Scientist: How does a binder grip a helix whose few greasy side chains sit among so many charges? The target is a DksA/TraR C4-type zinc finger domain-containing protein from Verrucomicrobiota.

Its sequence is: MTPEQLVCIRLKVEKRIAEIDVFLAEDDPESKPVAPDVAIGRLSRLESMQSQQMNLAQQRRQREERERLENALDRIKKGDYGNCAYCLSPISYERLEAMPDAVVCVSCAR

The starting 76-residue minibinder is: SELEEEMEEAADEIFKFFRRLKKAVRKFIRKLKKKYKGDKKMIKKINKLFRKIVKKILKTKEKSIKKLLRIFRKLA

In silico complex, binder last:
Amino acid sequence: MTPEQLVCIRLKVEKRIAEIDVFLAEDDPESKPVAPDVAIGRLSRLESMQSQQMNLAQQRRQREERERLENALDRIKKGDYGNCAYCLSPISYERLEAMPDAVVCVSCAR
Amino acid sequence: SELEEEMEEAADEIFKFFRRLKKAVRKFIRKLKKKYKGDKKMIKKINKLFRKIVKKILKTKEKSIKKLLRIFRKLA
Repeated sequence: MTPEQLVCIRLKVEKRIAEIDVFLAEDDPESKPVAPDVAIGRLSRLESMQSQQMNLAQQRRQREERERLENALDRIKKGDYGNCAYCLSPISYERLEAMPDAVVCVSCAR
Repeated sequence: SELEEEMEEAADEIFKFFRRLKKAVRKFIRKLKKKYKGDKKMIKKINKLFRKIVKKILKTKEKSIKKLLRIFRKLA
């Protein structure tokens, strides 16, 4: 992988991390006051609880993606980026451009 | 090559600068949200402000990196 290709991938990764950070900041519970549900009733409370669980699951997926992307940045800094963790062969640039957090090649992913 | 190493170092400095800038903005936004906790209108404005600032940071970073790559390609 050329240094130019690494810089392009790093730019893409940094952009995605920043987008995740904005998303997580807007979903911060302190930024969204919760109305009391006393007037709404039991069914609306169950729907609110279900919506909250879906939101928390989405937040966990975003935080997990963020962590994988930070790990990719660390590998770029250490010079360890772009080799399959299982067979140690180079991962193609096309795969890394599409999936910068990839740690295994296509063959080992099967 | 020495030119590739200089390009990598320059890119790294650009990425470091914008990462520090984003971190400082995020810290400031958190302080504002704490100050105006419970003010629904103000929190909505603060979220919009953060989104606008991050968008501007990302655009400026992309422009800086693309300019660096253009210079590198002309010299290579």

Colleague: It lays two helices against the target, covering the target's Val7, Leu11 and Val22 and pairing charges around them. Every structure and effect here comes from computing and comparing predicted interfaces, not from measurement.

Scientist: With that as the baseline, what do the binder substitutions F15L and N47G do?

Colleague: The design ranks far worse. In the baseline, Phe15 on the first helix touches the target's Val7, Arg10, Leu11 and Glu14, while Asn47 on the second meets target Glu26. The variant has no reliable pose, so reduced packing and a helix loosened by glycine are only possible explanations.

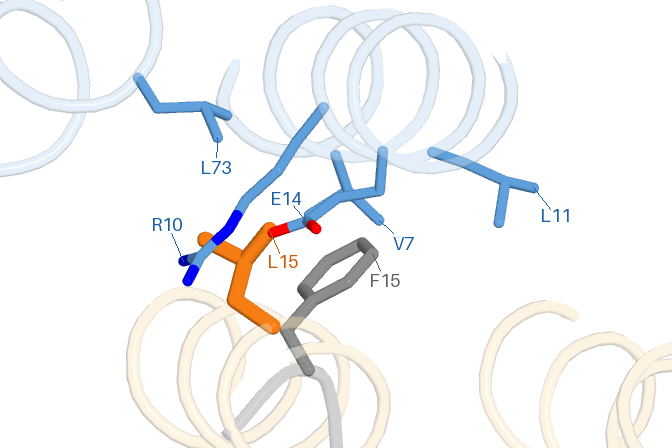
F15L overlaid on the baseline pose near target Val7, Arg10, Leu11 and Glu14, with the old side chain gray, the new orange and target residues blue. Dashes in these pictures mark polar contacts in a single prediction; the text follows the consensus of the predictions, so the two can differ.

Scientist: What about F15Y, K61Y and F72K?

Colleague: That design is inferior by the score. Tyr15 hydrogen-bonds to target Glu14 and reaches Leu73, but leaves Val7 and Leu11. Tyr61 keeps target Leu11 and adds Glu14, while position 72 stays marginal. Binder Lys22 also trades target Asp21 for Glu14, so the cost could have several sources.

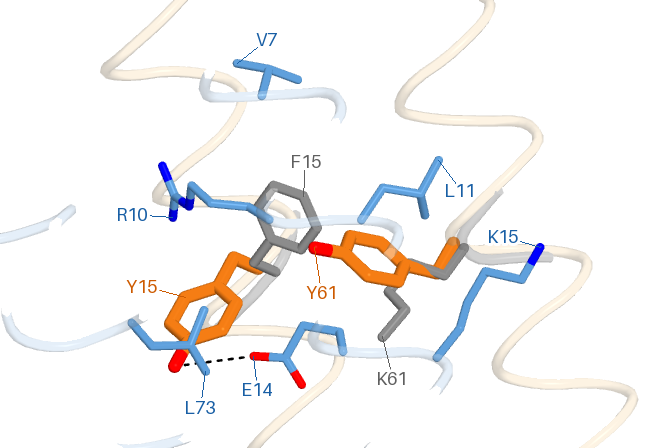
F15Y and K61Y beside target Val7, Arg10, Leu11, Glu14 and Leu73.

Scientist: And F15V with F50V?

Colleague: Predicted affinity is far lower, and the binder cannot be placed confidently. Phe50 ordinarily covers the target's Val22 and Ala25, so shrinking both rings probably strips packing from two separate patches.

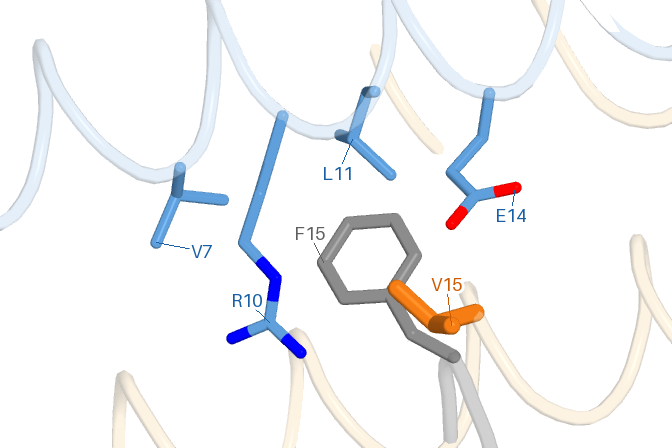
F15V with target Val7, Arg10, Leu11 and Glu14.

Scientist: How do N47Y, R51E and I65V fare on the second helix?

Colleague: They are predicted to be very harmful, with no dependable pose. Arg51 forms a salt bridge with target Glu26, which glutamate would likely repel. The other substitutions alter neighbors of target Glu26 and Leu11, so they may share the blame.

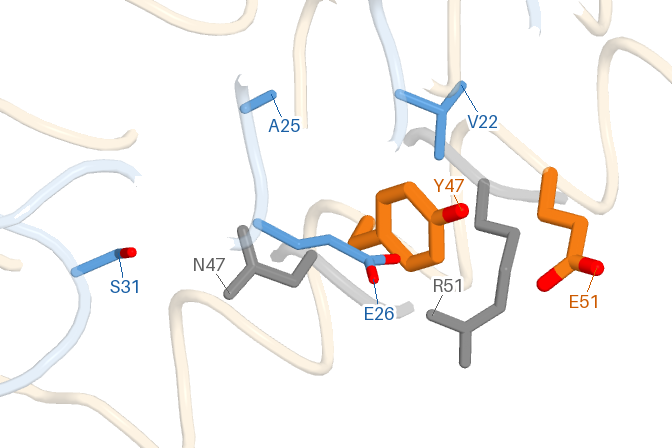
R51E and N47Y overlaid on the baseline pose near target Val22, Ala25 and Glu26.

Scientist: What happens with R26L and K34Y?

Colleague: This design ranks better and becomes the baseline. Arg26 pairs with target Asp21 but lies near the positive target Arg66. Neither Leu26 nor either residue at 34 makes a lasting contact. Relief of repulsion may outweigh the lost bridge, though the substitutions aren't separated.

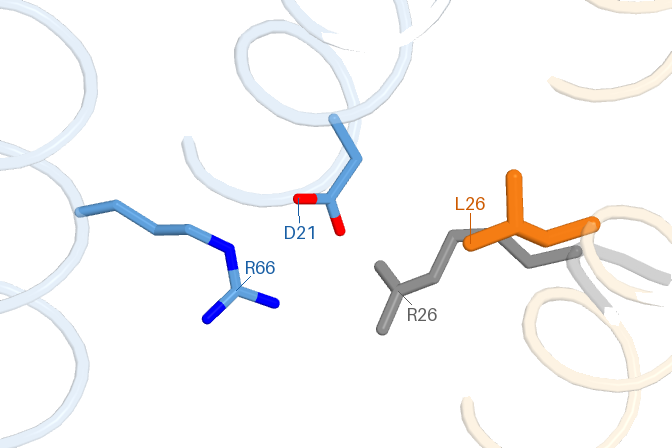
R26L near target Asp21 and Arg66.

Scientist: And A11R with R73G?

Colleague: Predicted affinity is lower. Small Ala11 rests against target Val7, whereas arginine brings its charge near target Arg10. Gly73 gives up a salt bridge with target Glu4, and binder Glu4 and Met7 lose their packing too.

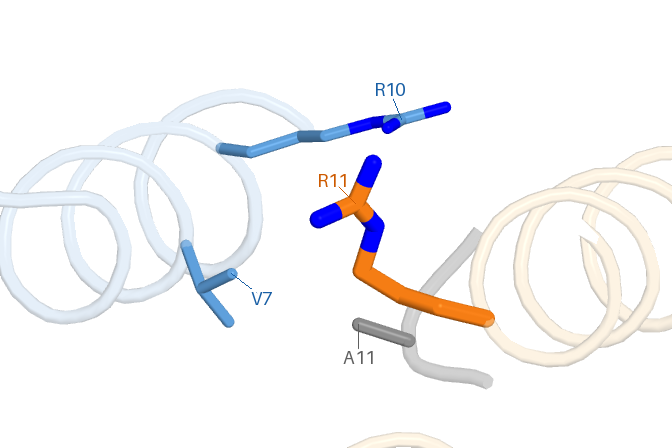
A11R beside target Val7 and Arg10.

Scientist: What do E8L and A10V do?

Colleague: They are predicted to be helpful, and both carry forward. Leu8 touches target Pro3 as Glu8 does, but a nonpolar side chain plausibly suits that ring better. Position 10 has no persistent target contact either way.

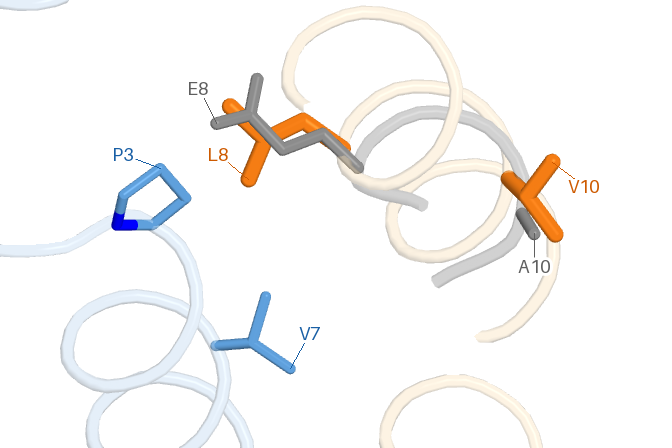
E8L and A10V with target Pro3 and Val7.

Scientist: How about E4L and D12M?

Colleague: The pair ranks far worse. Met12 still lies against target Arg10 but cannot form aspartate's salt bridge. Leu4 only grazes target Pro3, and binder Met7 and Ala11 lose packing, suggesting that this end of the helix loosens.

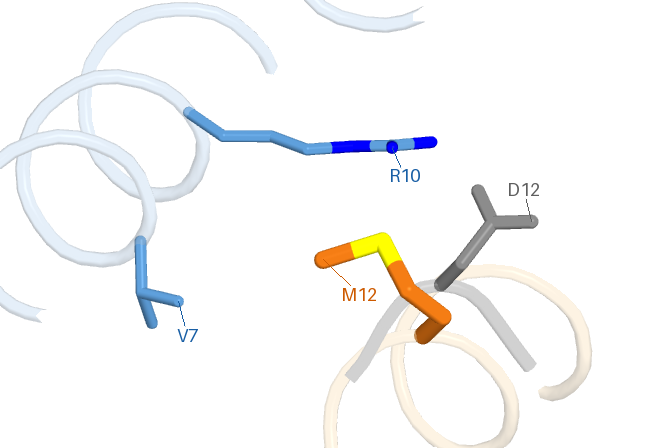
D12M near target Val7 and Arg10.

Scientist: What of F15W, K22Y and L58W?

Colleague: The design is far inferior by the score, and its placement is uncertain. In the baseline, Lys22 bridges to target Asp21, and Leu58 sits on target Lys15 and Ala18. Three bulkier side chains may simply not fit.

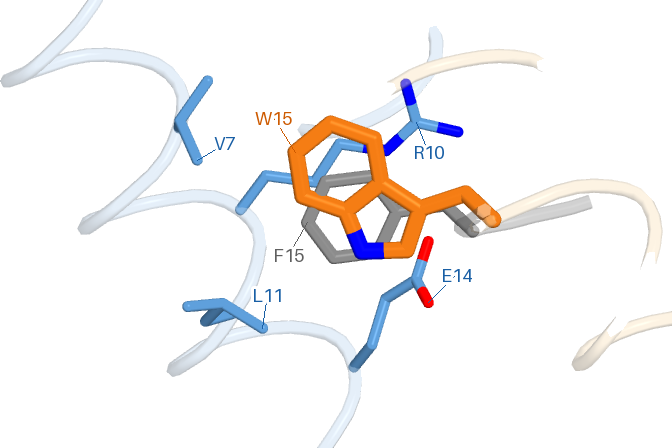
F15W among target Val7, Arg10, Leu11 and Glu14.

Scientist: And K61S with E62V?

Colleague: They are predicted to be harmless, but bring no gain and aren't kept. Both original residues touch target Leu11. Valine preserves that contact, while the short serine nearly loses it.

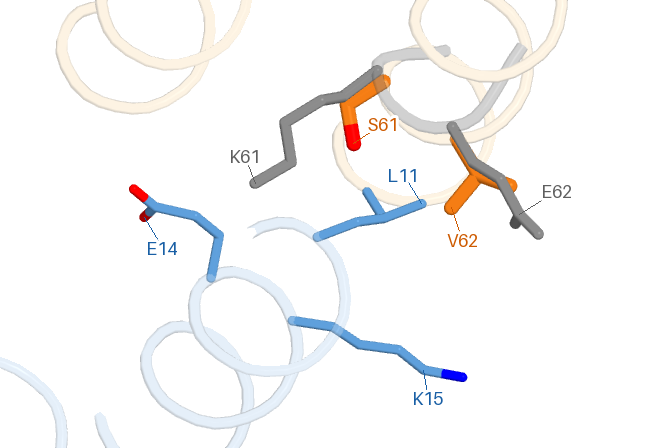
K61S and E62V by target Leu11, Glu14 and Lys15.

Scientist: What follows from D12F and F15I?

Colleague: Predicted affinity is much lower. Phe12 spreads over the target's Leu6, Val7, Arg10 and Ile76, but the salt bridge to Arg10 is gone. Ile15 misses target Val7, and binder Met7 and Glu62 lose packing. The new nonpolar contacts apparently cannot compensate.

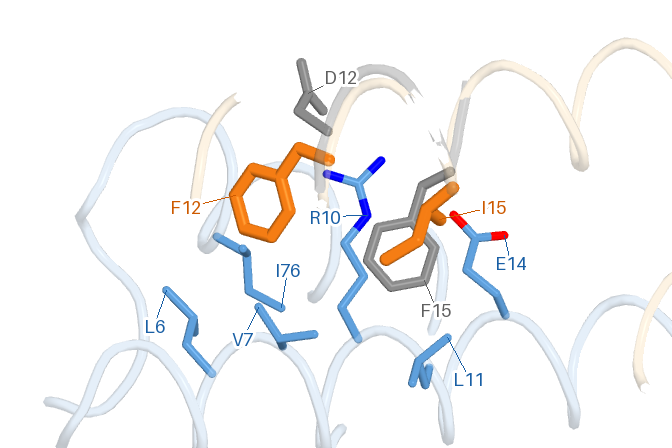
F15I and D12F with target Leu6, Val7, Arg10, Leu11, Glu14 and Ile76.

Scientist: How do E4D, Y34K and K61M compare?

Colleague: That design is superior by the score and becomes the baseline. Met61 lies against both Leu11 and Glu14 of the target, where lysine reaches only Leu11, and binder Glu62 gains a bridge to target Lys15. Asp4 retains target Pro3, the restored Lys34 just brushes target Glu30, and Met7 leaves target Val7. Methionine's flexible, nonpolar chain may help, but its share isn't isolated.

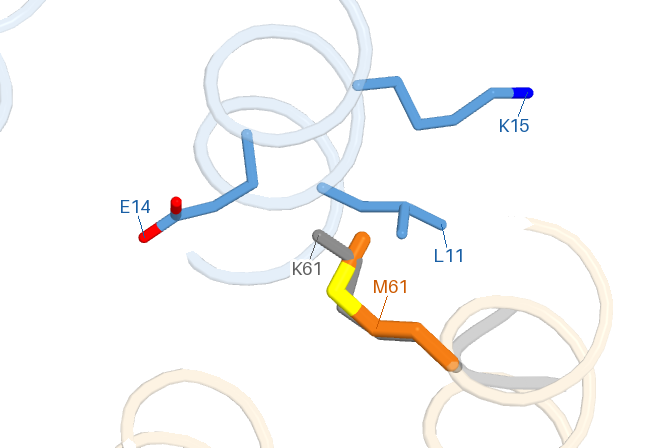
K61M beside target Leu11, Glu14 and Lys15.

Scientist: And F15G with E62H?

Colleague: They rank worse. Glycine, lacking a side chain, surrenders nearly all of Phe15's contacts. His62 stays on target Leu11 but drops the bridge to target Lys15. The contacts don't explain why the penalty is milder than in several other designs that replace Phe15.

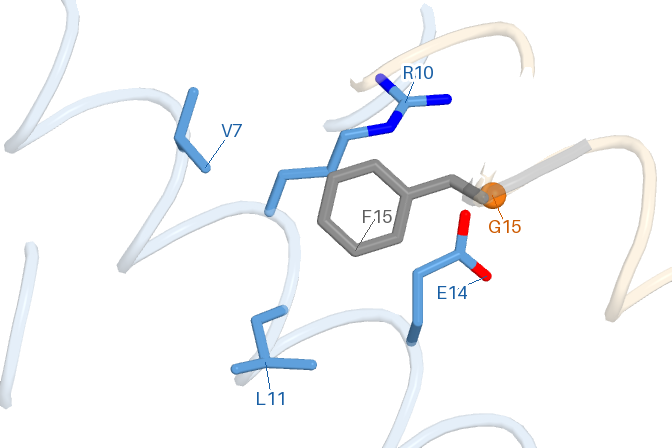
F15G near target Val7, Arg10, Leu11 and Glu14.

Scientist: What about F15Y paired with M61E?

Colleague: The ranking is about level, so the baseline stands. Here Tyr15 keeps the target's Arg10, Leu11 and Glu14 and hydrogen-bonds to its backbone at Val7 and Leu11. Glu61 loses methionine's packing and approaches the like-charged target Glu14. The effects could offset each other, or both could be small.

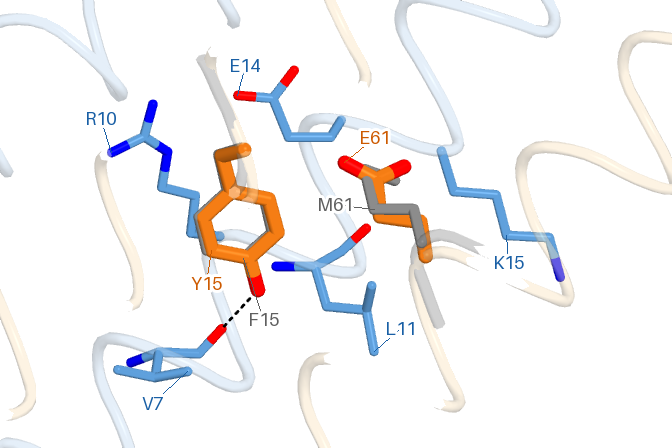
F15Y and M61E with target Val7, Arg10, Leu11 and Glu14.

Scientist: What do M7E, K33R and E62V do?

Colleague: Predicted affinity is essentially unchanged, and none is kept. Glu7 scarcely reaches target Pro3. Arg33 retains lysine's hydrogen bond to the backbone of target Ala25 but loses the bridge to Asp28. Val62 keeps target Leu11 without bridging to Lys15. New packing, by Leu8 on target Leu6 and Arg51 on target Glu26, may compensate.

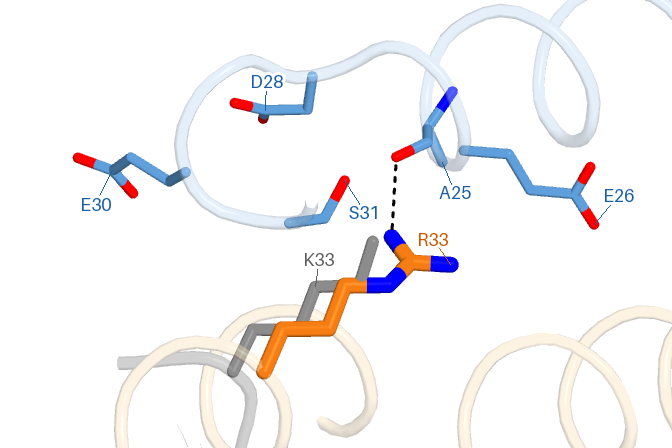
K33R near target Ala25, Glu26 and Asp28.

Scientist: And F50H with M61Q?

Colleague: The design ranks about the same, leaving the baseline in place. His50 holds target Val22 but not Ala25, and Gln61 holds target Leu11 but not Glu14. Both positions seem to tolerate polar side chains of similar size.

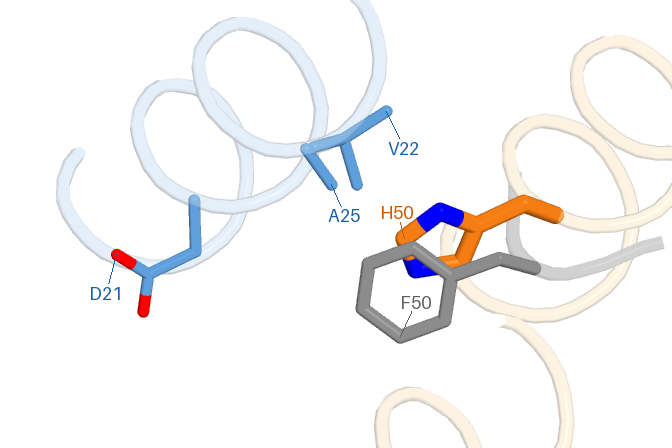
F50H beside target Asp21, Val22 and Ala25.

Scientist: How about D12E and K22L?

Colleague: The pair is predicted to be harmless, though it isn't adopted. Glu12 preserves the bridge to target Arg10, suggesting that charge matters more than length there. Leu22 still touches target Ala18, shedding both the attraction to target Asp21 and the repulsion from target Arg66, which may cancel.

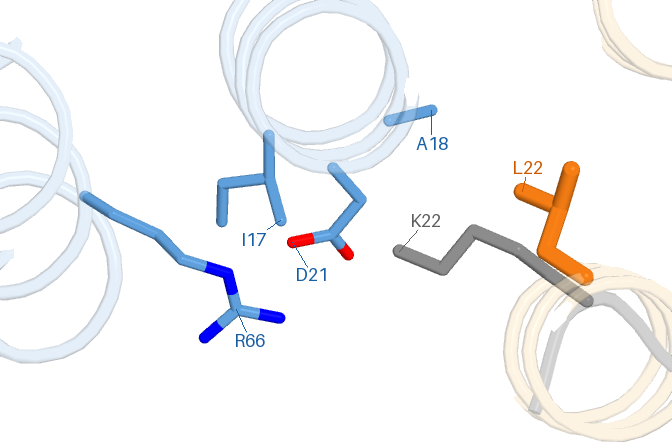
K22L with target Ile17, Ala18, Asp21 and Arg66.

Scientist: Which design is best overall?

Colleague: The one carrying E4D, E8L, A10V, R26L and K61M. It ranks far better than the start, with a confidently predicted interface.

Its sequence is: SELDEEMLEVADEIFKFFRRLKKAVLKFIRKLKKKYKGDKKMIKKINKLFRKIVKKILKTMEKSIKKLLRIFRKLA

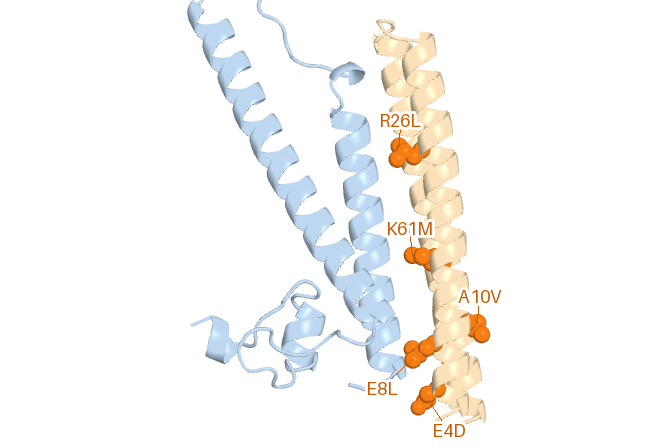
The final complex, with the target pale blue, the binder pale orange and side chains that differ from the start as orange spheres.

Scientist: So what does this target want from a binder?

Colleague: The predictions favor a nonpolar core with matched charges around it, although grouped substitutions make each position's role an inference. At the center, they favor phenylalanine at binder position 15, against the target's Val7, Arg10, Leu11 and Glu14. Tyrosine is tolerated in one setting, while every design with a smaller residue or tryptophan there ranks worse. They also favor small Ala11 against target Val7, Leu8 on target Pro3 and Met61 on target Leu11, though position 61 is forgiving. Farther along, Phe50 covers target Val22, and histidine can stand in.

Among the charges, the predictions favor an acid at binder position 12 for target Arg10, Arg51 for target Glu26, Arg73 for target Glu4, and an uncharged residue at 26 near target Arg66. They argue against adding positive charge beside target Arg10, placing an acid opposite target Glu26, or crowding several large rings into the interface.